# Nanobody variants against a Cytophagales restriction endonuclease domain-containing protein

The target is a restriction endonuclease domain-containing protein from Cytophagales.

Target sequence: MTVAVATSPKKQRKSGVPTYLIYETLNGRALYYRGYRDVKTGKKTPAEIMGSSSLQATLVATLVMFLGRVINRRKYLVVTNESGIHLDRGNNLSNDIAIFDKSSGLTLSDKYFTVPPKIAIEVDVRIEPEEFSGKESGYVYAKTERLLAFGVETVIWITTEPKKIFVATRTAPWLTQNWDASVPVLDDVVLNLAELLHEEGIEF

Starting nanobody, numbered sequentially: QLQLVESGGGLVQAGGSMRLSCAASGTISDYMTGWHRQAPGKQRELVAKIIGGFQNYDDSVKGRFTISRDNTKNTVYLQMNSLKVEDTAVYYCAAGNFLSNEYDYWGQGTQVTVSS

All structures and binding effects here come from computation, not measurement.

## 1. Candidate F54M

In the predictions, F54M appears to be neutral for binding. Phe54, in the binder's CDR2 loop, lies along target residues Arg170 to Trp174, while methionine reaches only Ala172 and Pro173. The ring's extra contacts seem to add little. The starting design remains the best so far.

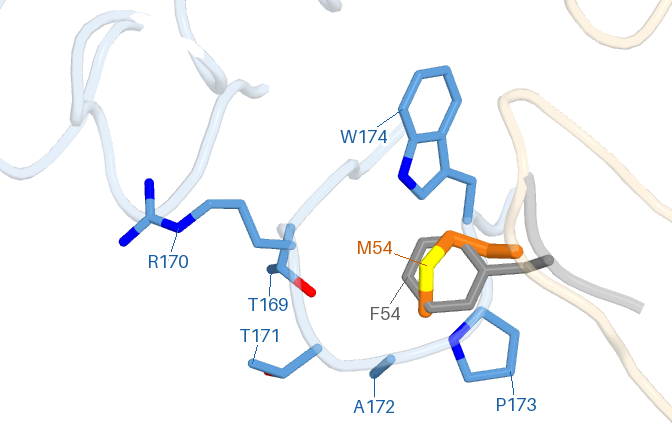
F54M beside target residues Thr169 to Trp174, with the old side chain gray, the new one orange and the target blue. Each close-up shows one of several predicted models, with close polar atoms joined by dashes; the text goes by what most predictions agree on, which may be fewer bonds.

## 2. Candidate L99T

The predicted effect of L99T is weaker binding. Leu99 in CDR3 nestles against the target's helical residues Glu136, Ser137 and Val140 and strand residue Phe166. The threonine variant cannot be placed reliably, but a shorter, more polar side chain probably fits this partly hydrophobic patch less well. Leucine stays.

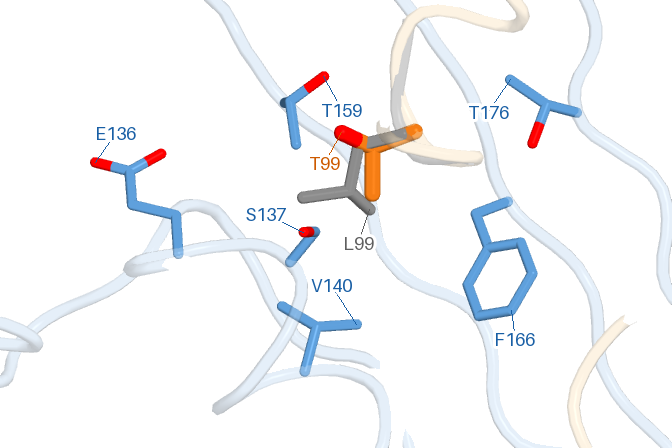
L99T laid onto the earlier design's pose, near target Glu136, Ser137, Val140 and Phe166.

## 3. Candidate F54D with L99S

Together, the binder mutations F54D and L99S decrease its predicted affinity for the target. They put polar groups where Phe54 meets the target's Arg170 to Trp174 loop and Leu99 meets its Val140 and Phe166. The new contacts are uncertain, and this pair alone cannot show which mutation is responsible. Neither is kept.

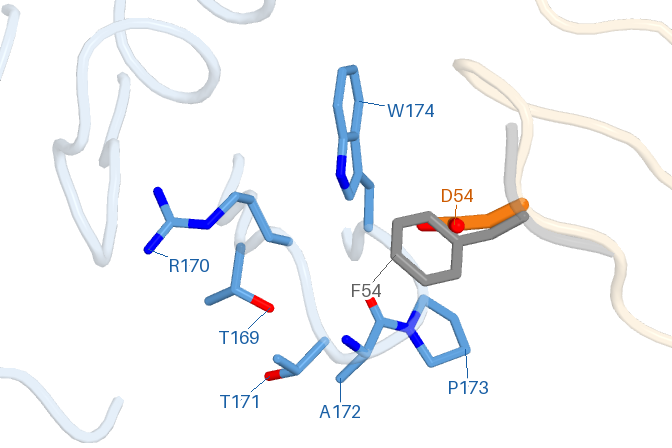
F54D superimposed on the earlier design's pose, beside target Thr169 to Trp174.

## 4. Candidate N56E

With N56E introduced, computed affinity holds steady. Asn56 in CDR2 only grazes target Pro173, and glutamate rests against it more fully. Proline offers no partner for the added charge, which may be why the closer contact brings no gain. The best design so far is unchanged.

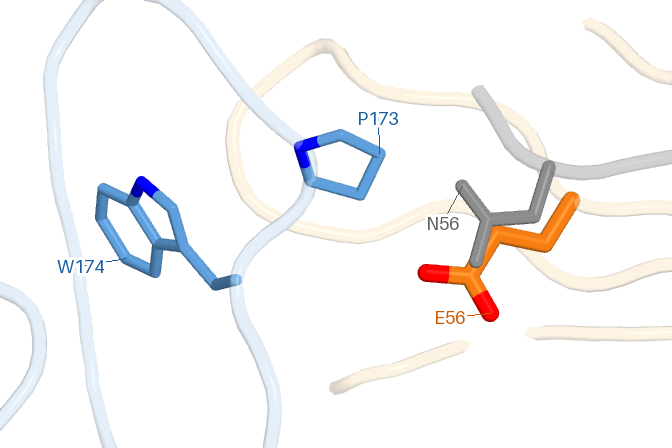
N56E with target Pro173 and Trp174.

## 5. Candidate D30A

As modelled, D30A appears to leave binding about the same. Asp30 in CDR1 hydrogen-bonds to target Ser133 and leans on Gly138 and Tyr141. Alanine trades these contacts for a backbone hydrogen bond with target Ser137, which binder Leu99 no longer touches. Either the changes offset one another or the aspartate contributes little. Asp30 is retained.

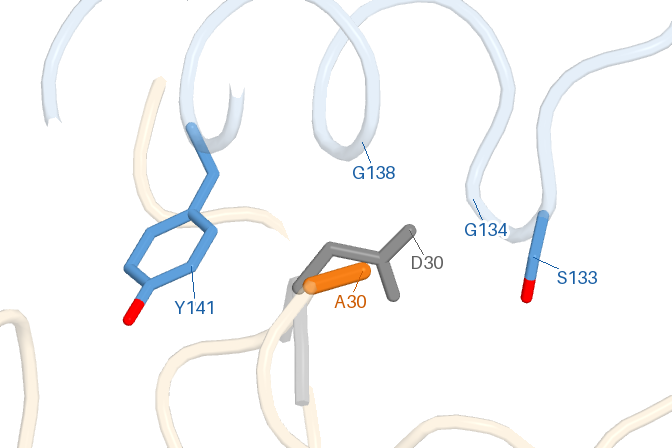
D30A with target Ser133, Gly134, Gly138 and Tyr141.

## 6. Candidate L99F

For L99F, the computed change in binding is a decrease. Phenylalanine is hydrophobic like leucine, yet the variant has no dependable placement. The space beside target Val140 and Phe166 may suit a compact, branched side chain better than a broad, flat ring. The mutation is dropped.

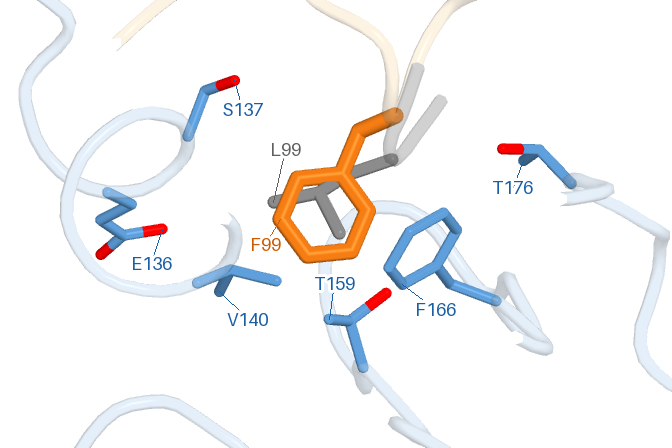
L99F among target Glu136, Ser137, Val140 and Phe166.

## 7. Candidate N101H

Within the binder, N101H lowers the expected affinity. Asn101 in CDR3 sits against Thr176 on a target strand. Histidine's contacts cannot be assigned with confidence, though its ring may be too bulky where the small amide fits. Asparagine stays.

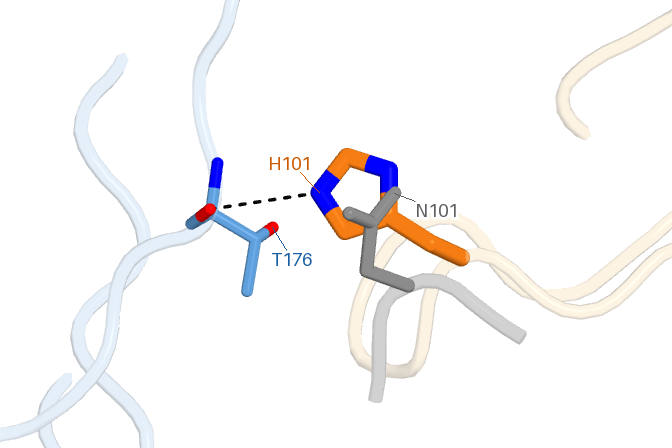
N101H beside target Thr176.

## 8. Candidate L99S

With L99S introduced alone, predicted affinity falls. No reliable arrangement emerges, and serine is probably too small and polar to replace leucine against target Val140 and Phe166. This mutation could therefore account for the loss in candidate 3, leaving the effect of F54D unknown. Leu99 is retained.

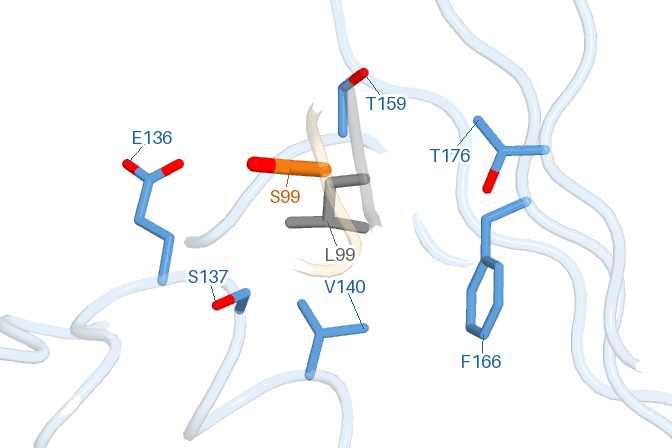
L99S overlaid on the earlier design's pose, near target Glu136, Ser137, Val140 and Phe166.

## 9. Candidate S29R

In the predictions, S29R appears to boost binding. Ser29 in CDR1 merely brushes target Tyr141, whereas arginine lies against that ring and forms a salt bridge with Glu145 on the same helix. The gain plausibly comes from a side chain long enough to cover the tyrosine and bring a positive charge to the glutamate. This becomes the best design so far.

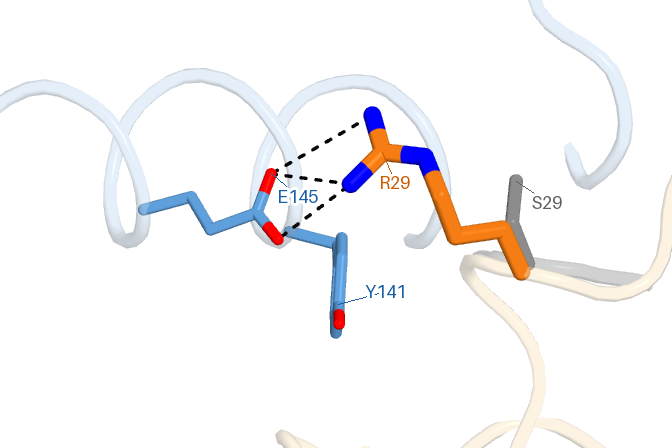
S29R with target Tyr141 and Glu145.

## 10. Candidate Q55P

For Q55P, added to the Arg29 design, the predicted change in binding is an increase. Gln55 in CDR2 makes no lasting contact with the target, and proline only skims its Pro173, so contacts do not explain the gain. Proline restricts the backbone and might steady the loop in a useful shape. The best design so far now carries S29R and Q55P.

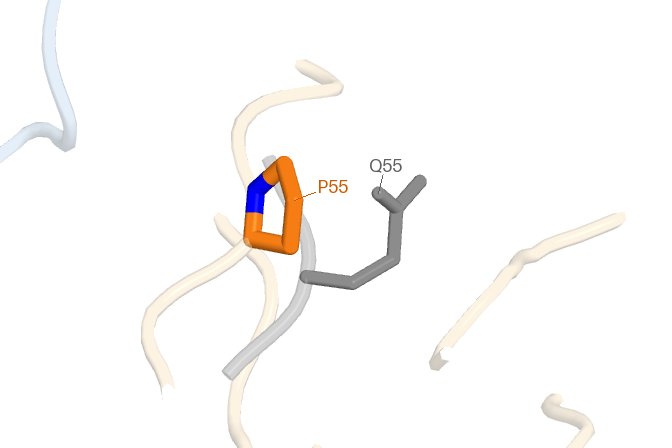
Q55P, with no target residue near enough to draw.

## 11. Candidate R29S

Within this binder, the R29S reversion decreases modelled affinity. Serine makes a backbone hydrogen bond with target Tyr141, but arginine's packing on that ring and its salt bridge to Glu145 are gone. Those contacts seem to matter with binder Pro55 present too, and Arg29 stays.

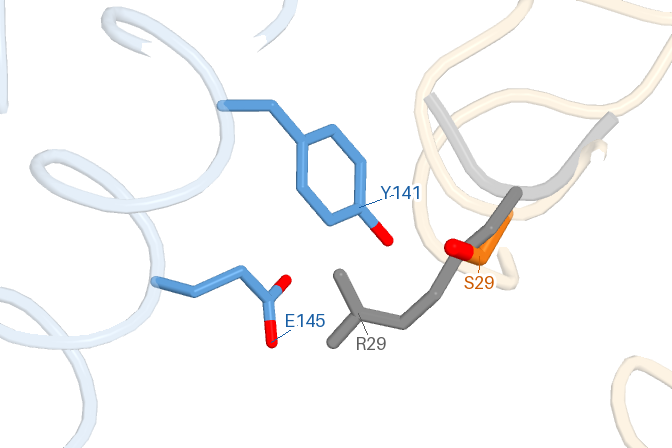
R29S with target Tyr141 and Glu145.

## 12. Candidate N101R

With N101R introduced, computed affinity falls sharply. What replaces the contact between binder Asn101 and target Thr176 is unclear, as the variant cannot be positioned reliably. Like histidine, arginine may crowd the site, and its positive charge could also be unfavorable near target Lys164. The mutation is dropped.

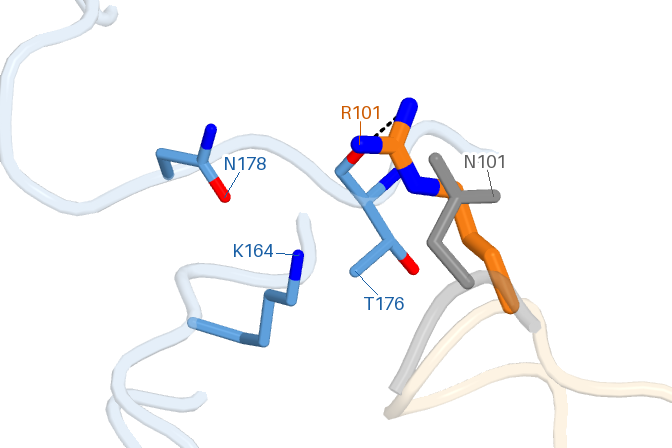
N101R with target Lys164, Thr176 and Asn178.

## 13. Candidate F54W

As modelled, F54W appears to be neutral for binding. Tryptophan covers the same target stretch as phenylalanine, Arg170 to Trp174, and its larger ring finds no new partner. Alongside F54M, this suggests that side-chain size matters little here. The best design so far stands.

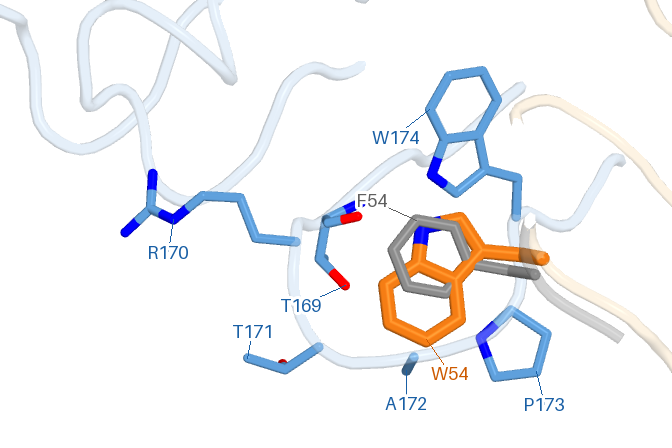
F54W along target Thr169 to Trp174.

## 14. Candidate L99Y

The predicted effect of L99Y is a large drop in binding. Leucine's fit against target Glu136, Ser137, Val140 and Phe166 gives way to an uncertain pose. Tyrosine probably shares phenylalanine's shape problem and adds a hydroxyl that is costly to bury. Leucine is kept.

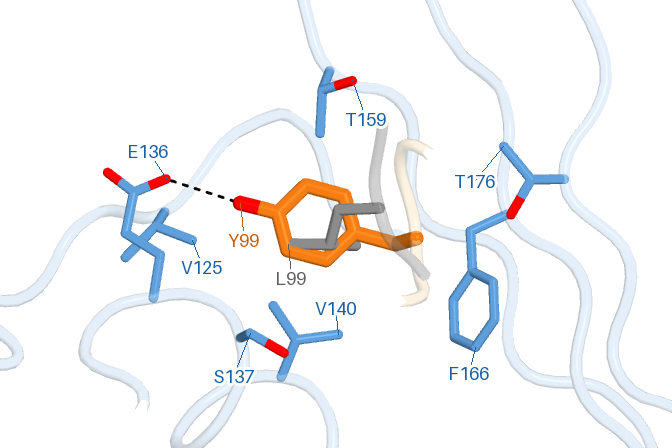
L99Y among target residues including Val125, Val140, Thr159 and Phe166.

## 15. Candidate F54G with Y103W

Within the binder, F54G and Y103W together increase predicted affinity. Glycine gives up the ring's contacts along target Arg170 to Trp174, keeping just a light touch on Pro173. Meanwhile, binder Gly52 gains a backbone-to-backbone hydrogen bond with target Trp174. At position 103 in CDR3, neither tyrosine nor tryptophan contacts the target consistently.

Glycine may let CDR2 settle against the target's backbone, while tryptophan could influence the shape of CDR3. Neither mutation is tested alone, so neither can take the credit. Both join the best design so far.

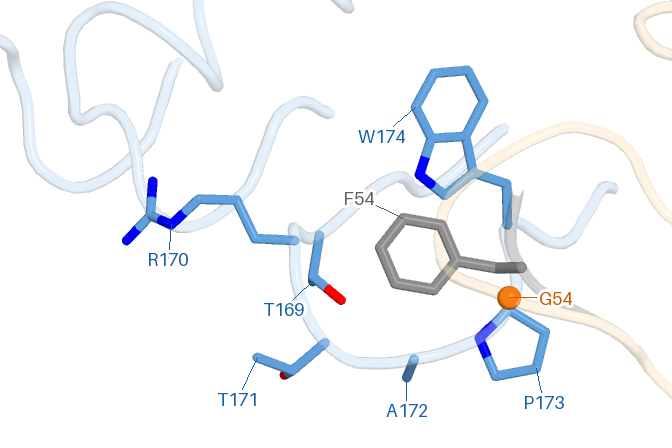
F54G beside target Thr169 to Trp174.

## 16. Candidate F98K

With F98K introduced, expected affinity falls steeply. Phe98 in CDR3 presses against target Ser137, Val140, Tyr141 and Phe166 and makes a backbone hydrogen bond with Thr176. The lysine variant yields no trustworthy placement. A flexible, charged side chain is probably a poor substitute for a ring on this largely nonpolar surface, and Phe98 stays.

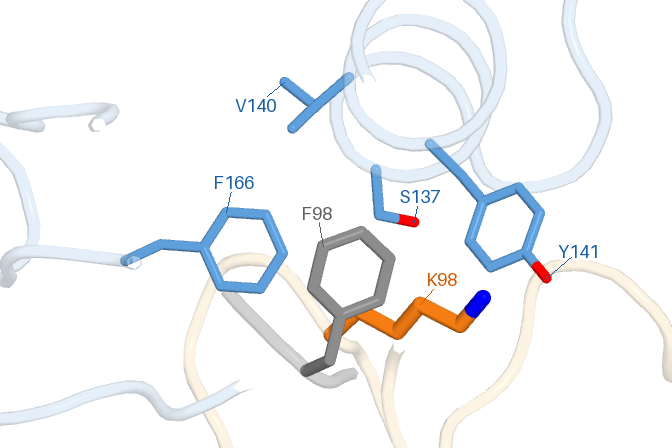
F98K laid onto the earlier design's pose, with target Ser137, Val140, Tyr141 and Phe166.

## The final design and what the target wants

The best design overall carries S29R, F54G, Q55P and Y103W. It is predicted to bind far better than the start, with moderate confidence in the modelled interface.

Final sequence: QLQLVESGGGLVQAGGSMRLSCAASGTIRDYMTGWHRQAPGKQRELVAKIIGGGPNYDDSVKGRFTISRDNTKNTVYLQMNSLKVEDTAVYYCAAGNFLSNEWDYWGQGTQVTVSS

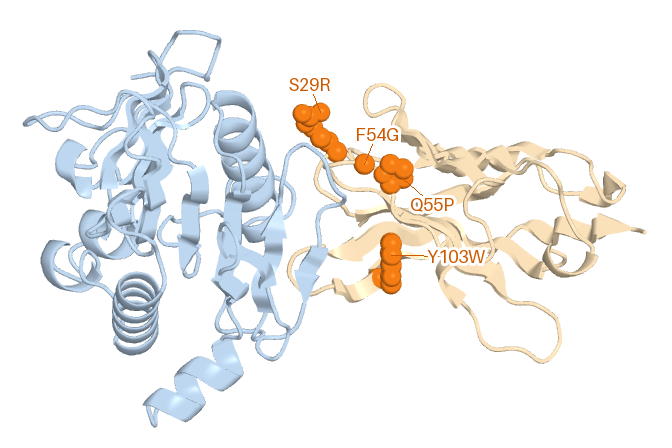
The whole final complex, with the target pale blue, the binder pale orange and side chains that differ from the start as orange spheres.

The predictions favor a hydrophobic pair in CDR3, aromatic Phe98 and branched Leu99, against target Val140 and Phe166, with compact Asn101 beside target Thr176. They argue against lysine at binder position 98, small polar or aromatic residues at 99, and the larger histidine or arginine at 101. In CDR1, they favor a long, positive side chain at 29, where arginine reaches both Tyr141 and Glu145 of the target.

In CDR2, Ile51 rests on target Trp174, Gly52 bonds to that residue's backbone, and binder Asn56 meets target Pro173. Loop shape seems to count for more here than extra side-chain contact: the predictions favor Pro55, and Gly54 when paired with Trp103, while a larger ring at 54 or glutamate at 56 brings no computed gain.